# Mutating a minibinder against a carboxymuconolactone decarboxylase family protein

The starting design was a 66-residue helical minibinder that lay against its target, a carboxymuconolactone decarboxylase family protein from Alphaproteobacteria, mainly through its third helix and the following loop. Every structure and binding outcome here was computed, and none was measured.

Target: MAHISQIDYETSSPEIRAAFDEETRLRGAPTNMKRTLLHSVPAHKAYMEWYSLRDVVVPFLGKRAFSVFAYAISSQNDCLLCTTFFRKALIDQGLSPESFEPTADEDLLIAFGRAIARHYEGVDPALWERVRARYSETEIVNLVAFAGLMVATNLFNNVVQVSVDDQLKDYLKA

Starting binder: MEALDRLLRQIDALDKDSPDYGLRAQALLQAYADEAGGDAATDYDFSRMFPGTVEELVEVFRRRAQ

Predicted complex (target, then binder):
Amino acid sequence: MAHISQIDYETSSPEIRAAFDEETRLRGAPTNMKRTLLHSVPAHKAYMEWYSLRDVVVPFLGKRAFSVFAYAISSQNDCLLCTTFFRKALIDQGLSPESFEPTADEDLLIAFGRAIARHYEGVDPALWERVRARYSETEIVNLVAFAGLMVATNLFNNVVQVSVDDQLKDYLKA
Amino acid sequence: MEALDRLLRQIDALDKDSPDYGLRAQALLQAYADEAGGDAATDYDFSRMFPGTVEELVEVFRRRAQ
């Protein structure tokens, strides 16, 4: 039960309708989160701009490790919507999310993603040594910045209790 | 390859200036991704969550057809 309604197109202001129409034209049917964000056109725009970091991170991680990293962050924050999305992404890549064997790089990314999600506890210096040994400073900045987007997405969806999109319901964890 | 060529012809037939272009393109891309699986399904997943426009995903698939 979401605390904030999704916009109702028919009763929305012309500004919100225009933003909805543009999102739809560019990216297809807006997700539940986007329909909630669109109560504020500026908030929707800010999140869309941040999502572009996928295009910087995926090239050096690869699609599988990227999904594993994002899943680790989202599961640490207990975000049902986001974990369901990345669960689907892992399944579509031929993995069993509950039982796949992580690579050494993926073990590191899981540890780092979880530590970022729990940043208020501090990040273990030994973990930082492993991360700096594997990734360049530019890569680390992109990982942390993308993880910040995932945390912000997890936070929005959790605080508002945005419902899982209908298209994802078959991928809910039992 | 035939499914991919069919997808691209269907996409090329759409009116890119129409307000429902994104909806129609998304439906075609989703159907192709479901049929093809693998990399196509993954690319579709990422475009749905993260920044890709439907036109950017079409371009990914167009390059794959060459």

On helix 3, binder D43 and D45 formed salt bridges with target K63 and K88, while binder F46 and M49 met target F66, F85 and F86. Binder F50, in the loop, sat among target Y51, R54, F66, F86, F146 and M150. Helices 2 and 4 touched the target between T24 and A29. Each trial mutated the working design, meaning the best binder up to that point.

## Trial 1: D45S/V54T

Introducing D45S/V54T was predicted to lower binding sharply, and no reliable pose emerged. Serine could not replace the charge that binder D45 offered target K88. On helix 4, threonine put a hydroxyl where binder V54 had packed against target L26 and R27. Either could have been costly, and both were dropped.

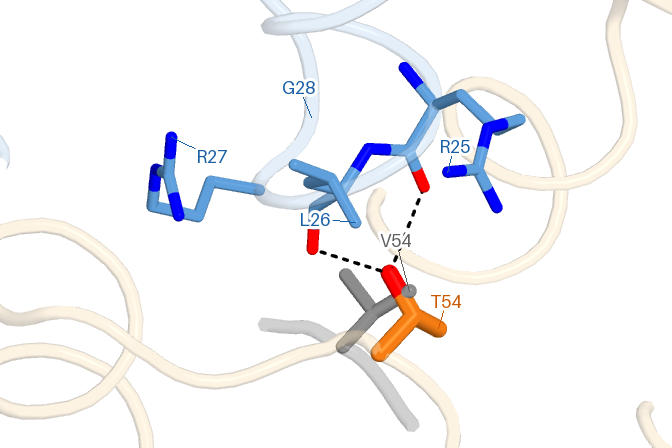
V54T beside target R25, L26, R27 and G28, with the old side chain gray, the new one orange and target residues blue. Throughout, dashed lines are the polar contacts of just the one model drawn; the text goes by what most predictions agree on, which may be fewer bonds.

## Trial 2: T42V/F46L/F50M

The T42V/F46L/F50M variant outperformed the working design in predicted binding. Binder V42 kept threonine's contacts with target K63 and Q93 and added D92. Binder L46 stayed against target K63 and F66 but let go of V58. Binder M50 retained most of the aromatic pocket, lost target M150 and gained a backbone hydrogen bond to target R54. Smaller, more flexible hydrophobic residues may have seated better, though no mutation could be credited alone. All three were carried forward.

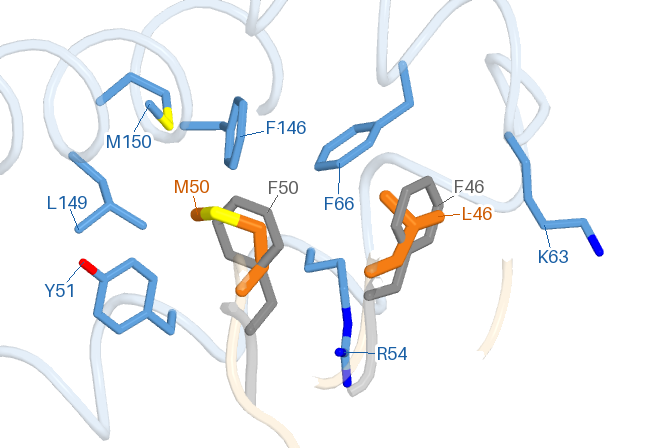
F50M and F46L with target Y51, R54, K63, F66, F146 and M150.

## Trial 3: R48M

My read on R48M from the prediction was a gain in affinity. Binder R48, on helix 3, had hydrogen-bonded to the backbone of target R27 and A29, whereas methionine only grazed target F85. The contacts did not explain the gain, although shedding a partly buried charge might have helped. R48M joined the working design.

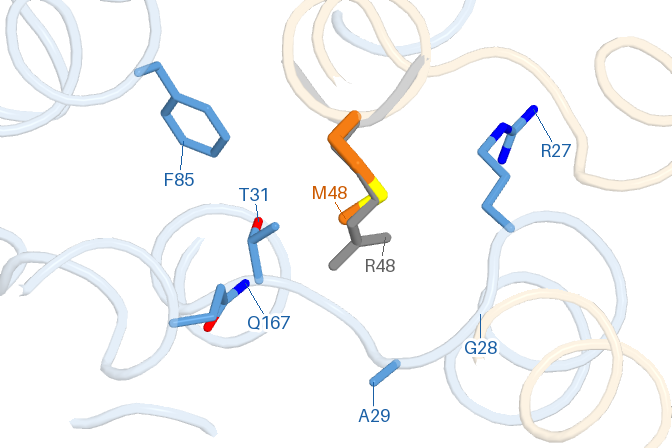
R48M near target R27, G28, A29, T31, F85 and Q167.

## Trial 4: D45L/V54W

The computed verdict on D45L/V54W was strongly detrimental, with no trustworthy placement of the binder. Leucine removed the salt bridge from binder position 45 to target K88, and tryptophan may have crowded the spot where binder V54 made a backbone hydrogen bond with target L26. Neither was kept.

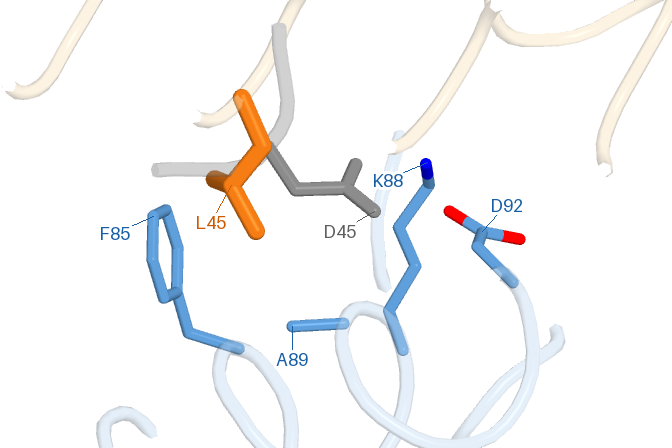
D45L facing target F85, K88, A89 and D92.

## Trial 5: D45F

In the model, the D45F variant engaged the target much less strongly than the working design did. The ring packed against target F85, K88, A89 and L168, and the nearby like charge of target D92 ceased to matter, but the K88 salt bridge was gone. Binder A41 also left target D92, binder L46 left target F66, and binder Q26 lost a hydrogen bond to the target R27 backbone. Extra hydrophobic contact apparently could not replace a small, charged anchor, so D45 stayed.

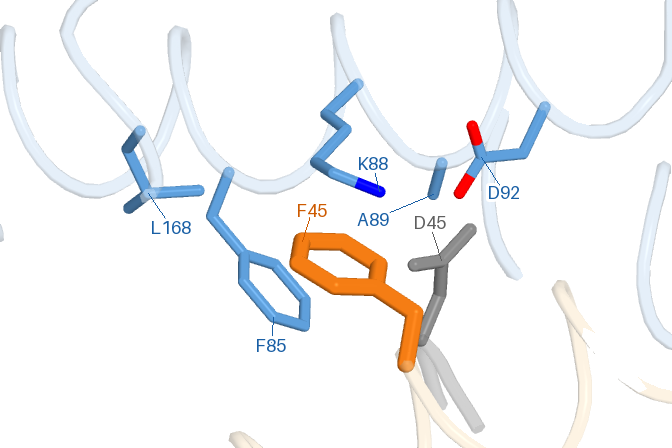
D45F among target F85, K88, A89, D92 and L168.

## Trial 6: G22D/D43N

In this binder, G22D/D43N greatly reduced predicted binding and left the pose uncertain. Binder G22, on helix 2, had skimmed target T24, R25 and G28, perhaps leaving little room for a side chain. Asparagine kept the shape of binder D43 but lacked the charge that paired with target K63. The pair was discarded.

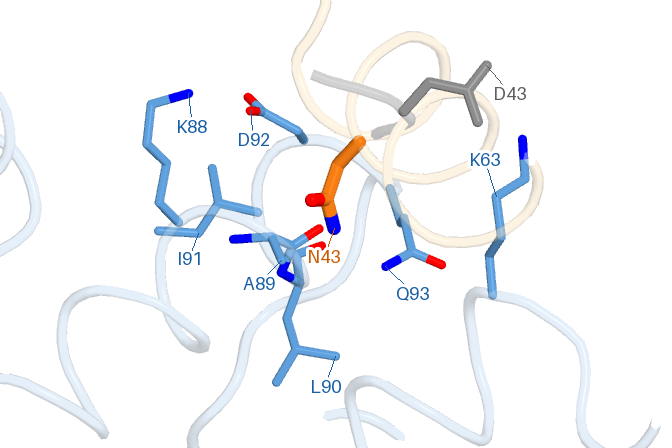
D43N overlaid on the earlier design's pose, near target K63, D92 and Q93.

## Trial 7: M49W/P51S

Introducing M49W/P51S was predicted to raise binding. Binder M49 had touched target F85 and F86; tryptophan gave up F86 but spread across target T31, F85, D165, Q167 and L168, a mixed surface that plausibly suited a broad, partly polar ring. In the loop, binder S51 kept proline's contact with target Y51, lost target K34 and M48, and made a backbone hydrogen bond to target R27.

Binder D45 and M50 also gained contact with target F85, while M50 lost packing against target R54 and M150, and binder Q26 lost its bond to the target R27 backbone. Both mutations were carried forward, their contributions unseparated.

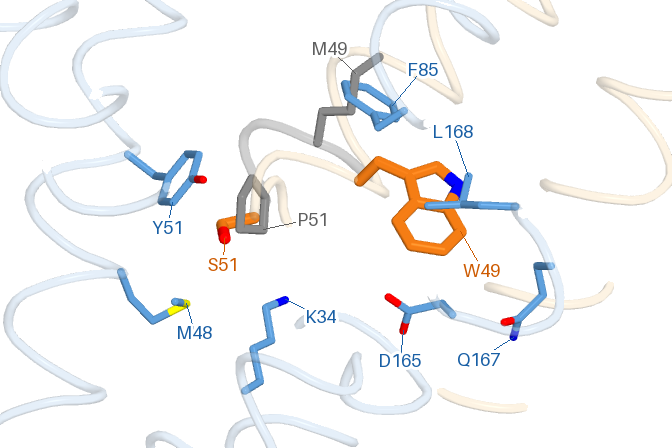
M49W and P51S with target K34, M48, Y51, F85, D165, Q167 and L168.

## Trial 8: V42D/M50F/T53D

The V42D/M50F/T53D variant fell far below the working design in predicted binding and had no dependable pose. Aspartate at binder position 42 would have sat near the like charge of target D92, and at position 53 against the nonpolar target L26. Phenylalanine had fitted position 50 in the starting design, so I suspected the aspartates, without being able to clear M50F. None was retained.

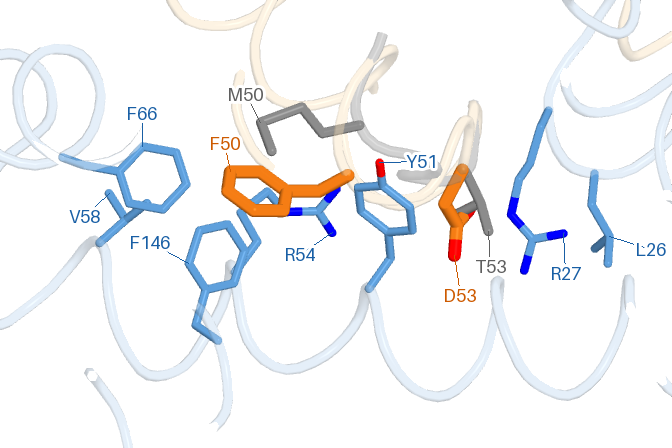
M50F and T53D overlaid on the earlier design's pose, with target L26, R27, Y51, R54, F66 and F146.

## Trial 9: D45E/S51N

I read the prediction for D45E/S51N as a loss in affinity. Binder E45 preserved the salt bridge to target K88 but traded packing on A89 for packing on the like-charged D92, which binder A41 no longer touched. Binder N51 kept serine's contacts, added a hydrogen bond to target K34 and reached target M48, and binder L23 picked up target G28. The longer acid may have fitted poorly, but these contacts did not settle the cause. The working design stood.

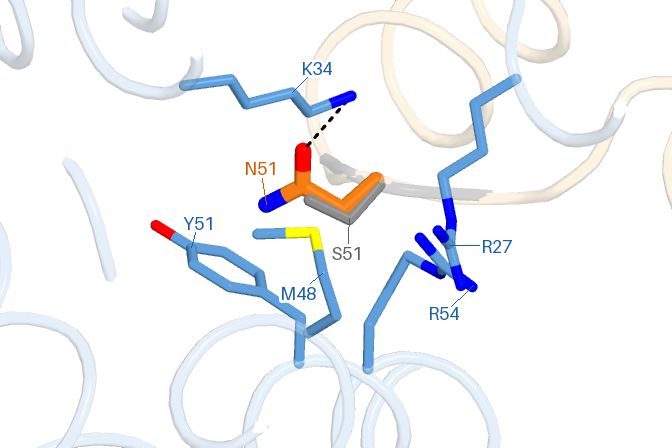
S51N beside target R27, K34, M48, Y51 and R54.

## Trial 10: Y21F/Q26F/W49N

Y21F/Q26F/W49N came out as severely detrimental to computed binding, without a credible pose. On helix 2, binder Y21 had only brushed target R25, but Q26 had hydrogen-bonded to the target A29 backbone, which a phenylalanine side chain could not do. Asparagine was also too small to cover the surface under binder W49. All three were rejected.

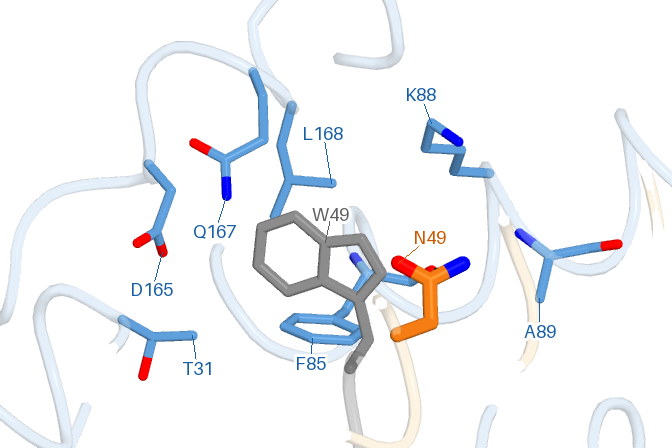
W49N near target T31, F85, D165, Q167 and L168.

## Trial 11: Q26Y/L46A/M50P

The Q26Y/L46A/M50P variant was modelled as engaging the target far less strongly than the working design, and its position was unresolved. Tyrosine added bulk where binder Q26 met target G28 and A29, and alanine shortened binder L46's reach toward target K63 and F66. Proline probably both underfilled binder M50's pocket and constrained the backbone that bonded to target R54. These mutations went no further.

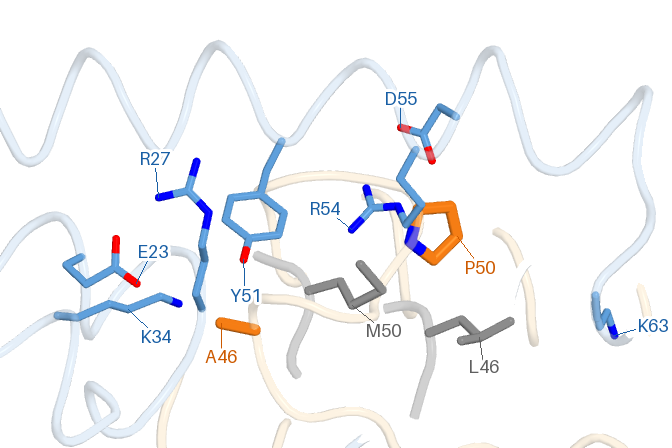
M50P and L46A overlaid on the earlier design's pose, near target Y51, R54, D55 and K63.

## Trial 12: Q26I/L46R/M50G

In this binder, Q26I/L46R/M50G cut predicted binding heavily and gave no convincing complex. Isoleucine removed the amide of binder Q26, arginine at binder position 46 would have brought positive charge toward target K63, and glycine left no side chain for the aromatic pocket. Any of these might have sufficed, and none was adopted.

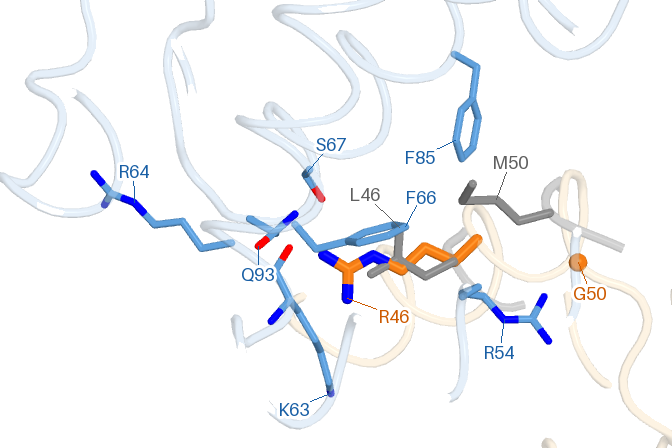
M50G and L46R overlaid on the earlier design's pose, with target R54, K63, F66 and F85.

## Trial 13: L23F/D45N

Introducing L23F/D45N was expected to lower binding substantially. On helix 2, binder F23 kept leucine's contact with target A29 but lost T24. Binder N45 still packed against target F85 and A89, and binder M50 regained packing on target R54, but the salt bridge to target K88 disappeared. This suggested that the bridge outweighed any repulsion from target D92, although L23F may have shared the blame. Both were set aside.

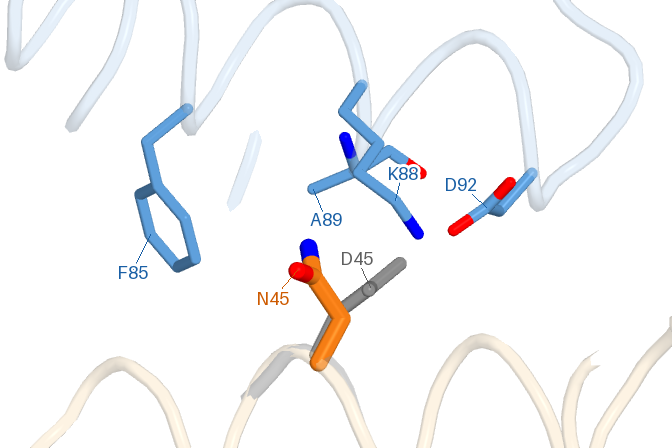
D45N facing target F85, K88, A89 and D92.

## Trial 14: M50Q

The M50Q variant badly underperformed the working design in predicted binding, with no secure pose. Binder M50 had nestled among target Y51, F66, F85, F86 and F146. Glutamine was similar in length, so the likely problem was burying a polar amide among those rings. Methionine stayed.

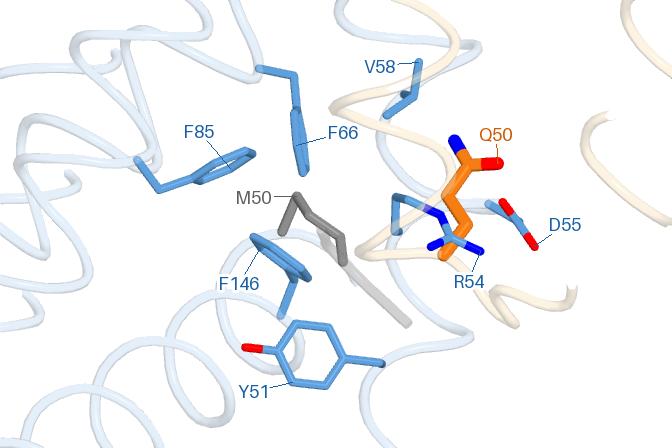
M50Q overlaid on the earlier design's pose, among target Y51, R54, F66, F85 and F146.

## Trial 15: L46G

My reading of the L46G prediction was a large loss in affinity, and the binder could not be placed reliably. Glycine removed the side chain that had packed against target K63 and F66, and may also have loosened helix 3. Leucine was retained.

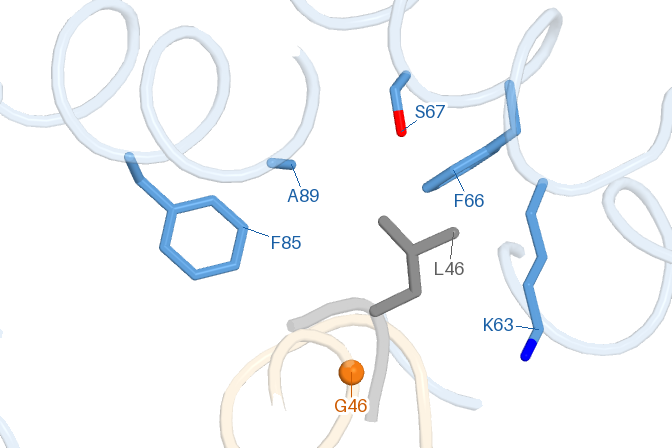
L46G near target K63, F66, S67, F85 and A89.

## Trial 16: A41N/W49S

The computed verdict on A41N/W49S was highly unfavorable, with the pose in doubt. Asparagine enlarged binder A41 where helix 3 lay against target D92, and serine removed the ring that had spanned target T31, F85 and D165 to L168. Losing that ring seemed the likelier cause, though it was never tested alone. Neither mutation was kept.

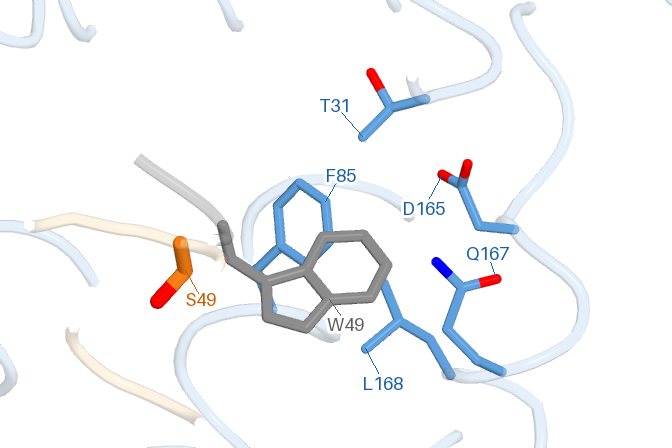
W49S beside target T31, F85, D165, Q167 and L168.

## The final design and what the target wants

The best design came from trial 7 and carried T42V/F46L/R48M/M49W/F50M/P51S. Its predicted binding was far better than the starting design's, and its interface was modelled with confidence.

Final binder: MEALDRLLRQIDALDKDSPDYGLRAQALLQAYADEAGGDAAVDYDLSMWMSGTVEELVEVFRRRAQ

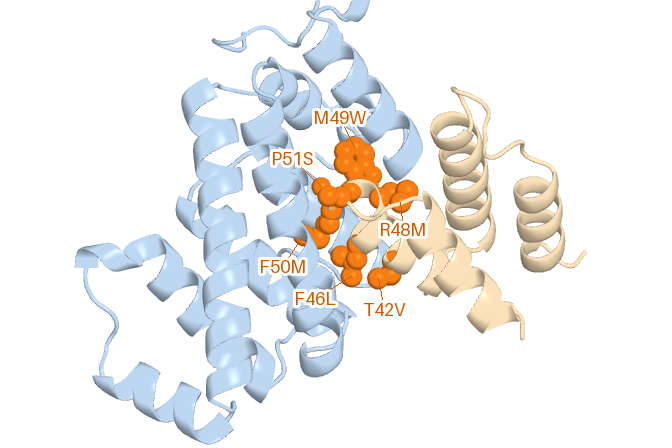
The whole final complex, with the target pale blue, the binder pale orange and side chains that differ from the start as orange spheres.

The predictions favored a hydrophobic center on helix 3 and its loop: methionine at binder position 50 for the target's aromatic pocket, leucine at 46 against target K63 and F66, and tryptophan at 49 over target F85 and its neighbors. Methionine was preferred to arginine at binder position 48, while valine at 42 and serine at 51 arrived only as parts of favorable combinations.

Around that center, the favored binder kept D43 and D45 paired with target K63 and K88, Q26 bonded to the target A29 backbone, and V54 against the target L26–R27 stretch. Every variant that replaced D45 fared worse, even the one with glutamate. The predictions argued most directly against a bulky ring at binder position 45, a polar amide at 50 and glycine at 46. With less certainty, because other mutations came along, they also disfavored shrinking W49, replacing Q26 or V54, neutralizing D43, and adding acids beside target D92 or L26.